How does a helical binder grip a surface where greasy side chains alternate with polar groups and exposed backbone? It must cover the former without leaving the latter short of hydrogen bonds. That was the problem posed by this site, built largely from strands, on a DUF424 domain-containing protein from Methanosarcinales.

The target sequence: MAGSIMYLKTHTSDGTLLIAICDRELIGQTFSDGLLTLEVSEFFYRGEIASSSDIRDALEHAMVANLVGERSVGHALEGGFIIEENILIIDGIPHAQMATAASLPVNASGATDVIGRD

The starting design, a 72-residue minibinder: DELKKALVEFLQNLILKVKRKAGENPELAEKKIKELEGMIEKFKSGEEVSSKEMLSLIQKVFEKMFKFLLEN

Backbone model:
Amino acid sequence: MAGSIMYLKTHTSDGTLLIAICDRELIGQTFSDGLLTLEVSEFFYRGEIASSSDIRDALEHAMVANLVGERSVGHALEGGFIIEENILIIDGIPHAQMATAASLPVNASGATDVIGRD
Amino acid sequence: DELKKALVEFLQNLILKVKRKAGENPELAEKKIKELEGMIEKFKSGEEVSSKEMLSLIQKVFEKMFKFLLEN
């Protein structure tokens, strides 16, 4: 993969960190399956172009994260930051969320104390 | 303010997950949705809550909702 095709948006205040990650091509689109609607808003998701390593590094330090898209969600799943049971599929598009303790020890499990599984 | 908007969007998306998993316990799901909506209104009203306090509340609420989602 030539670098990556994901957006990484950082929302921070006073050292507190929420990140929003989406596959680049999804930005600004709305997906619906009749009951639920997912909007990939530019305000929330349009940040910097990010590689898979950028995504992993960001998730290791994030307190709260939103992820949309097969690549974005896939990296979080492979890294142990989320589990499959928390992936919501809307119109074929996966969406996941992560919340973790303020300090995430990289060596312990990569996803220690994340809401969900390590 | 921008962080508050981002946190509100996080909570709105969490409501989607609760709605998707409501099938086995719709009454409990509705209760959880009302809790999330209350937090959204609290953040929108400009209540004096620091960003660290908002994130701590969200982390605790996410933990509770995650347990609900796994059990239902």

All the structures and outcomes here were computed from predictions of the binding interface, and none was measured. Each variant was made from the best design so far, the baseline, and every substitution was in the binder.

## Variant 1: A6F/L16F

We began on helix 1, where A6 sat against target H11, L18 and F44, and L16 against target L36 and L38. With A6F/L16F, the modelled interface deteriorated sharply. The binder could no longer be placed reliably. The rings may have been too bulky, though neither could be blamed alone.

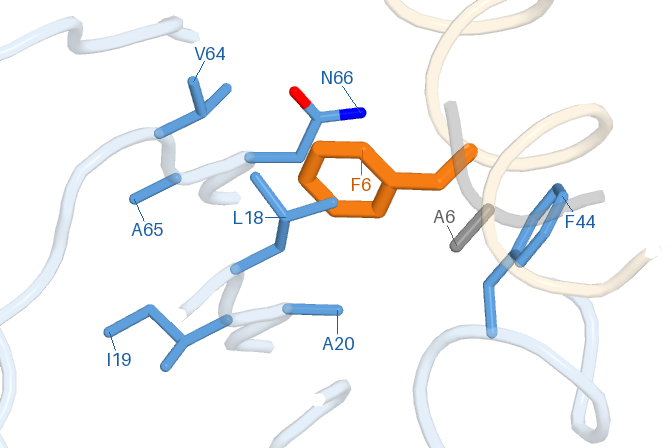
A6F near target L18, F44 and V64, with the old side chain gray, the new one orange and target residues blue. Dashes in these pictures mark polar contacts in a single prediction; the text follows the consensus of the predictions, so the two can differ.

## Variant 2: L14A

L14A shortened a helix 1 leucine that only grazed target Q97. The modelled interface held steady. Alanine still brushed Q97, and although some contacts shifted elsewhere, the leucine seemed dispensable in this setting.

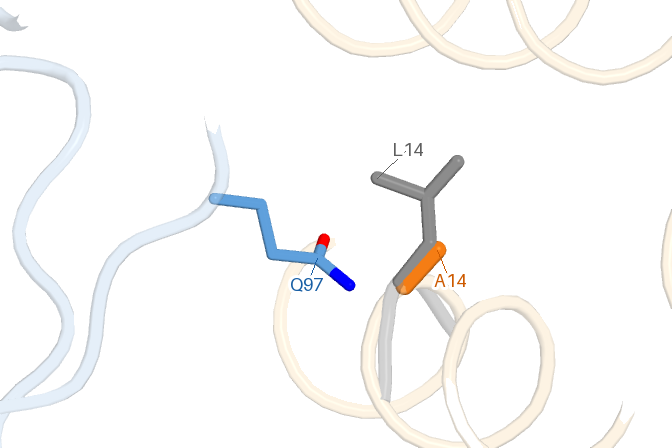
L14A beside target Q97.

## Variant 3: K52I

Over on helix 3, K52I replaced a lysine that skimmed target D14 and T16. This made little difference to the modelled interface. Isoleucine just reached T16, suggesting a position too peripheral for a greasy side chain to help.

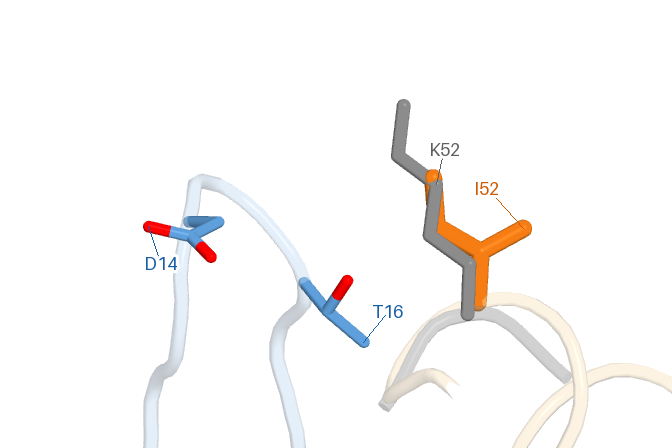
K52I near target D14 and T16.

## Variant 4: K19W

K19, on helix 1, rested on target L36, and K19W put a large ring there. The modelled interface stayed much the same. Tryptophan also lay on L36, its extra surface apparently finding no further partner.

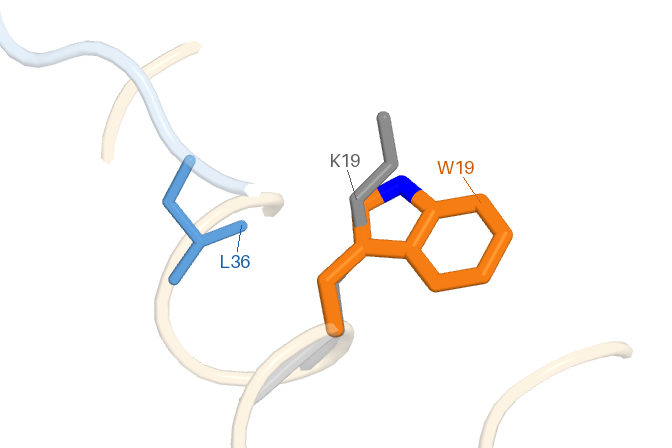
K19W beside target L36.

## Variant 5: F66R

F66R introduced a charge on helix 3, where phenylalanine had leaned on target I83 and N86. The modelled interface improved, and this became the baseline. Arginine only brushed N86, while binder Q59 gained contact with target T100. Perhaps this edge suited a water-loving residue, but the contacts offered no clear explanation.

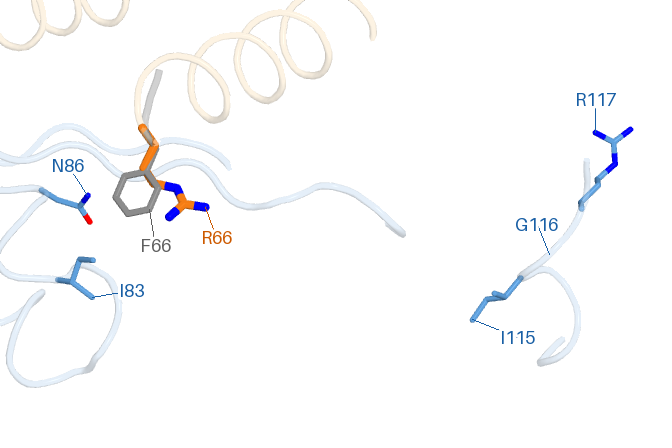
F66R near target I83 and N86.

## Variant 6: F10Q/L70S

F10Q/L70S made two positions polar. On helix 1, F10 touched target V64, A65 and Q97; on helix 3, L70 touched target E85. The modelled interface deteriorated. Glutamine kept a backbone hydrogen bond to Q97 and added a bond to target N66, while serine found no lasting partner. Lost hydrophobic surface at either position could have been responsible.

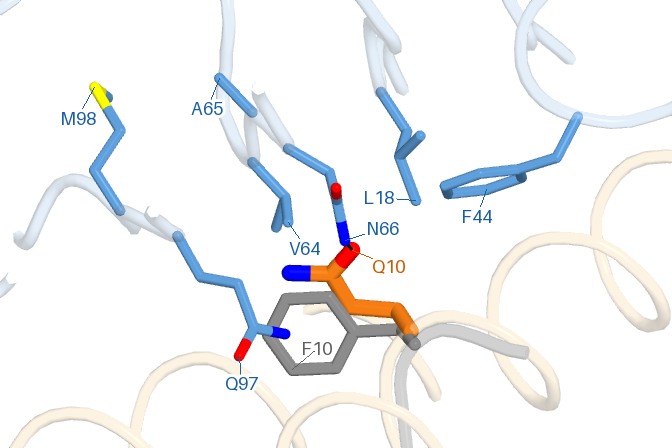
F10Q among target V64, A65, N66 and Q97.

## Variant 7: E2F

At the start of helix 1, E2F replaced a glutamate lying against target F43. The modelled interface was essentially unchanged. Phenylalanine met the same residue, so pairing two rings here seemed to offer little.

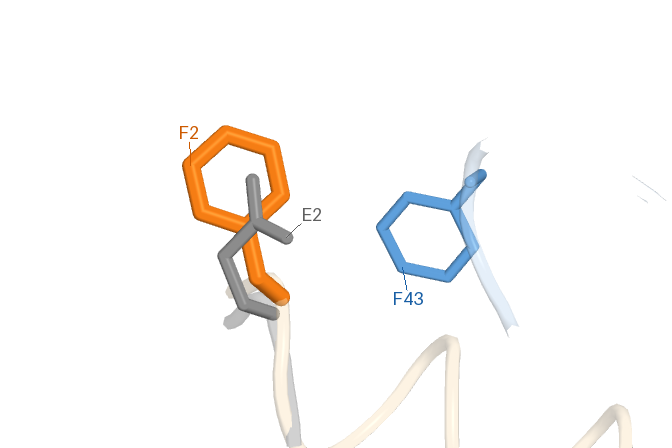
E2F beside target F43.

## Variant 8: K52H

K52H revisited the helix 3 lysine, now in glancing contact with target T16 alone. The modelled interface neither improved nor deteriorated appreciably. Histidine hardly reached T16 either, again suggesting a peripheral position.

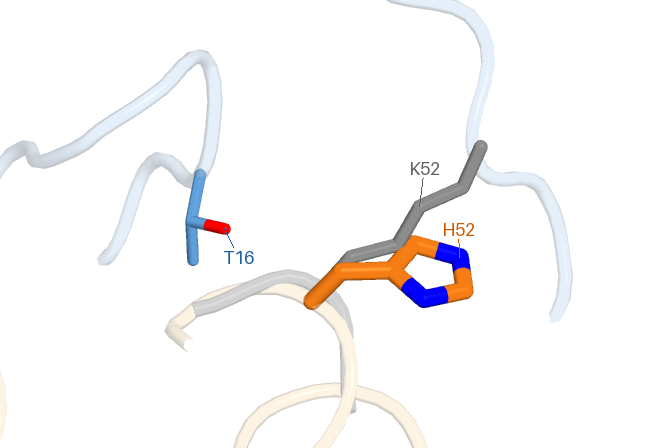
K52H near target T16.

## Variant 9: L14A

L14A returned on the baseline carrying R66, where the leucine sat against target Q97. This time the modelled interface deteriorated. Alanine's backbone hydrogen-bonded to Q97, but other binder residues lost contacts with target E85, L88 and T100. The leucine may have steadied the pose in this background.

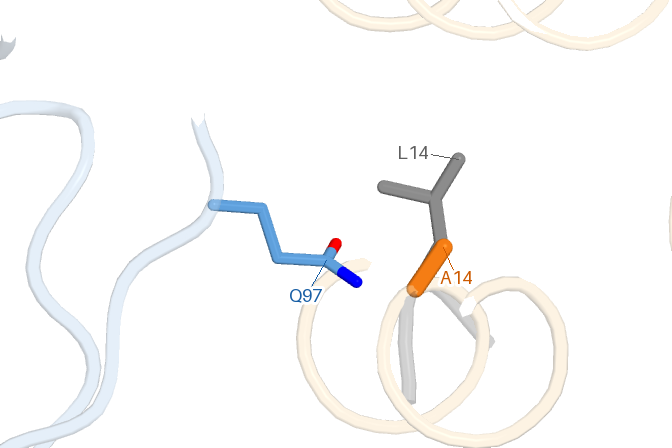
L14A next to target Q97.

## Variant 10: N13G

N13G removed a helix 1 side chain that lay on target H95. The modelled interface remained about level. Glycine made only faint contact with target H95 and Q97, so the asparagine appeared inessential at this stage, though the baseline kept it.

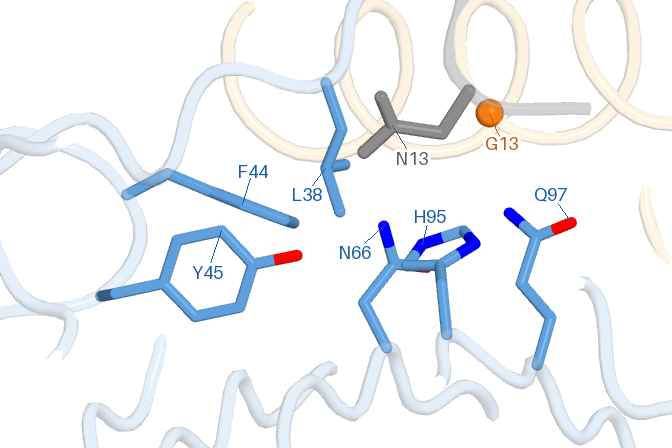
N13G near target N66, H95 and Q97.

## Variant 11: M39V

M39V changed a helix 2 methionine that had no persistent contact with the target. The modelled interface improved, and V39 was carried forward. Valine had no regular target partner either, so contacts did not explain the gain; altered packing within the binder was one possibility.

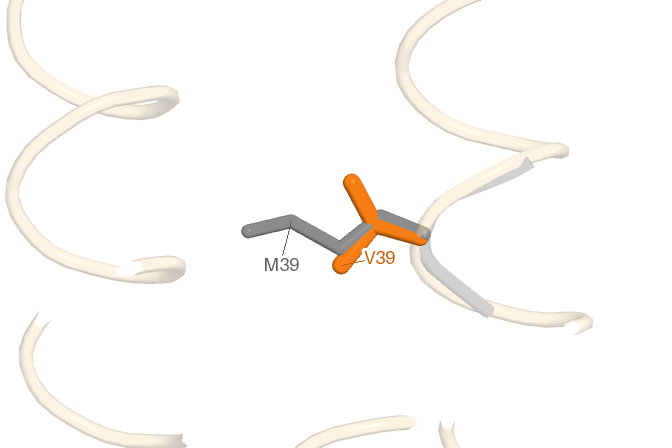
M39V, with no target residue close enough to be drawn.

## Variant 12: F10Y

F10Y added a hydroxyl to the helix 1 ring nestled against target V64 and Q97. The result was a deterioration of the modelled interface. Yet tyrosine reached further, touching target L18, A65 and N66 and hydrogen-bonding to the backbone of target M98. As perhaps with glutamine, burying a polar group may have cost more than its bond repaid.

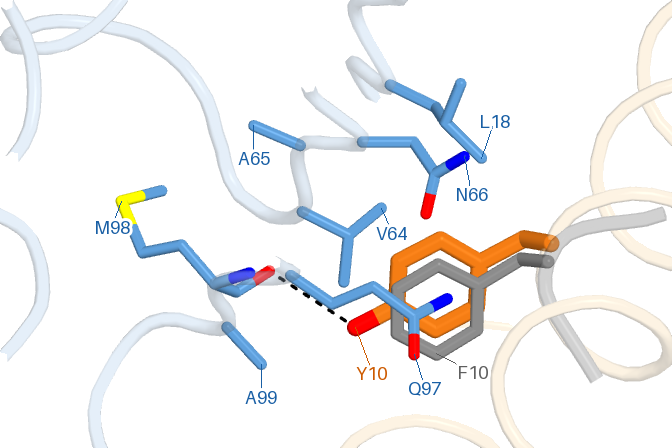
F10Y among target L18, V64, N66, Q97 and M98.

## Variant 13: K5V

K5V exchanged a helix 1 lysine resting on target F43 for a short, branched residue. The modelled interface scarcely changed. Valine kept the contact, which suggested that it needed neither length nor charge.

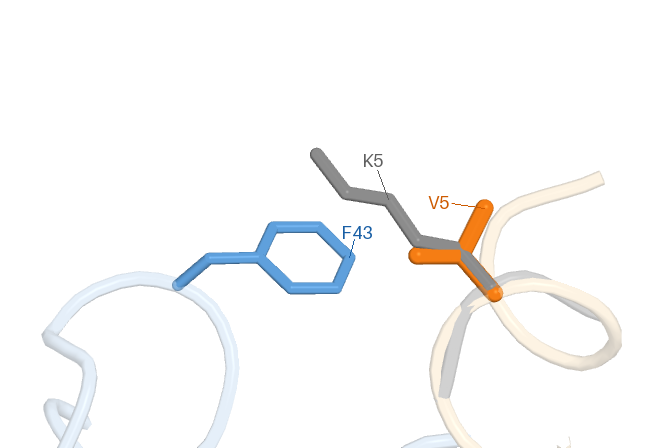
K5V beside target F43.

## Variant 14: K5R/E9Y

K5R/E9Y altered that same lysine on target F43 and, one turn along, a glutamate that hydrogen-bonded to target S41 and touched target F44. Together they improved the modelled interface, and both joined the baseline.

Arginine stayed on F43. Tyrosine spread across target S41, F44 and Y45 and hydrogen-bonded to the backbone of target E39. A ring with a polar tip plausibly suited this aromatic patch, but neither substitution was tested alone.

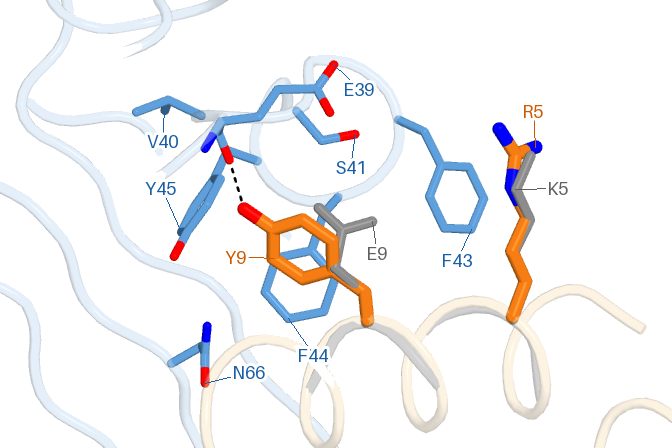
K5R/E9Y near target E39, S41, F43, F44 and Y45.

## Variant 15: K17H

Further along helix 1, K17 touched target L88 and Q97 and hydrogen-bonded to the backbone of target N86. With K17H the modelled interface improved, giving a new baseline. Histidine lay against target L88 and H95 and hydrogen-bonded to the latter, while binder L70 regained target E85. The compact ring probably supplied both packing and polarity in the space available.

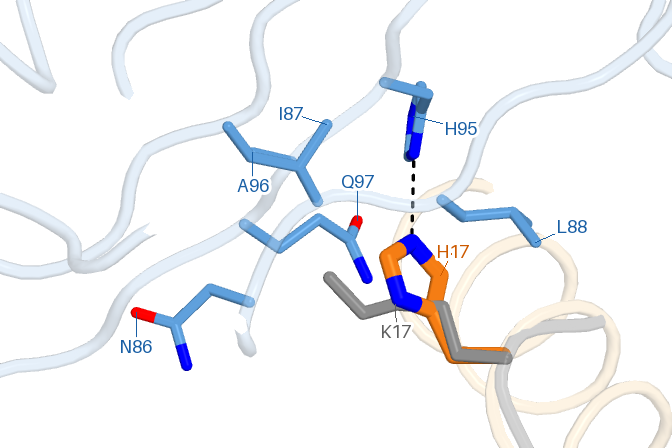
K17H among target N86, L88, H95 and Q97.

## Variant 16: H17Y

H17Y enlarged the ring that now met target L88 and H95. Here the modelled interface deteriorated. Tyrosine kept both partners and added hydrogen bonds to the target backbone at H95, A96 and Q97, but binder L16, I58 and Q59 lost packing against target L38, V64 and T100, respectively. The longer side chain may have nudged both contacting helices out of place.

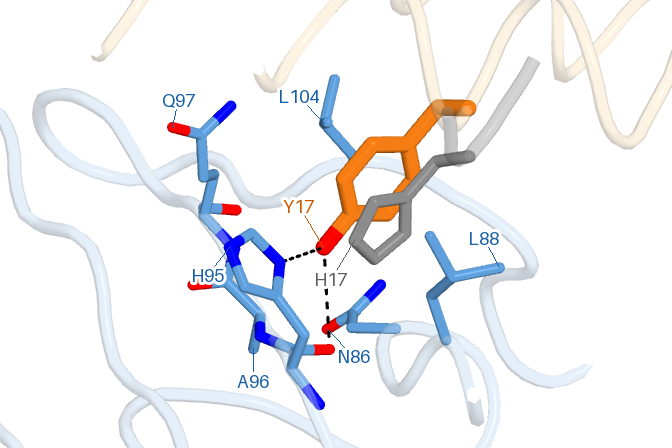
H17Y among target L88, H95, A96 and Q97.

## Variant 17: L14A

L14A came up again, on the baseline carrying H17, with leucine just brushing target Q97. The modelled interface deteriorated. Alanine brushed Q97 too, while binder Q59 lost target A102, hinting again at an indirect role that depended on the surrounding sequence.

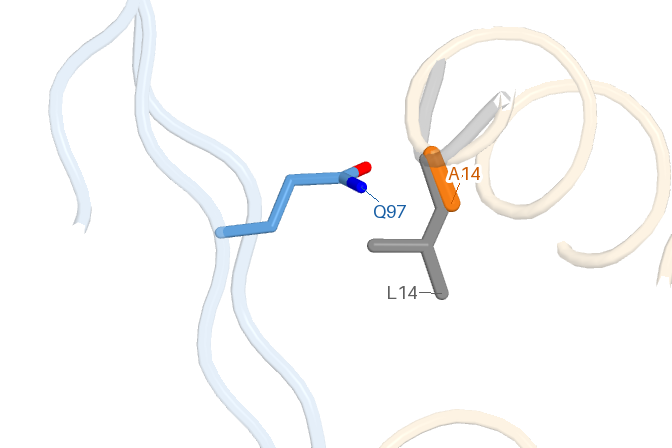
L14A near target Q97.

## What this target wanted

The best design came from variant 15 and carried K5R/E9Y/K17H/M39V/F66R. Its modelled interface was greatly improved over the start and was predicted with confidence.

Its sequence: DELKRALVYFLQNLILHVKRKAGENPELAEKKIKELEGVIEKFKSGEEVSSKEMLSLIQKVFEKMRKFLLEN

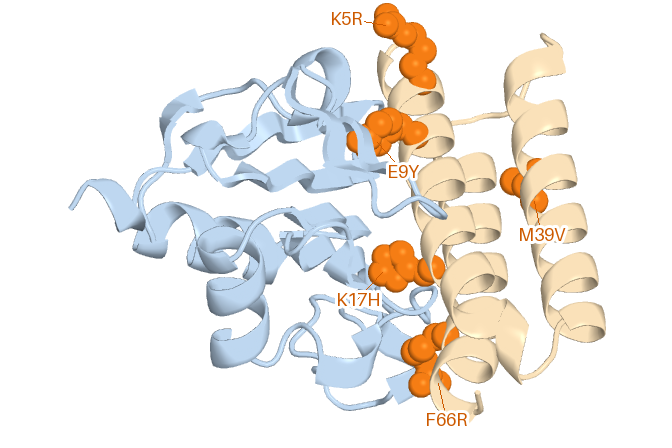
The whole final complex, with the target pale blue, the binder pale orange and side chains that differ from the start as orange spheres.

So what should we take away? The predictions favored a helix 1 with rings matched to their surroundings: nonpolar F10 against target V64 and Q97, and compact, hydrogen-bonding H17 against target L88 and H95. They also favored Y9 on target F44 and Y45, at least in company with R5.

Around these, binder A6 and L16 supplied packing, and R20, never varied, formed a salt bridge with target D33. On helix 3, the likewise unvaried L55, I58, Q59 and F62 covered target M63, V64 and Q97 through A102. Arginine at binder position 66, valine at 39 and, in later baselines, leucine at 14 were preferred despite little direct contact, whereas positions 2, 5, 13, 19 and 52 tolerated the single substitutions tried.

The predictions disfavored enlarging binder positions 6 and 16 together, making 10 and 70 polar together, and placing tyrosine at 10 or 17. Extra hydrogen bonds alone were not enough: the favored side chains appeared to fit their own patch while leaving the rest of the binder well seated.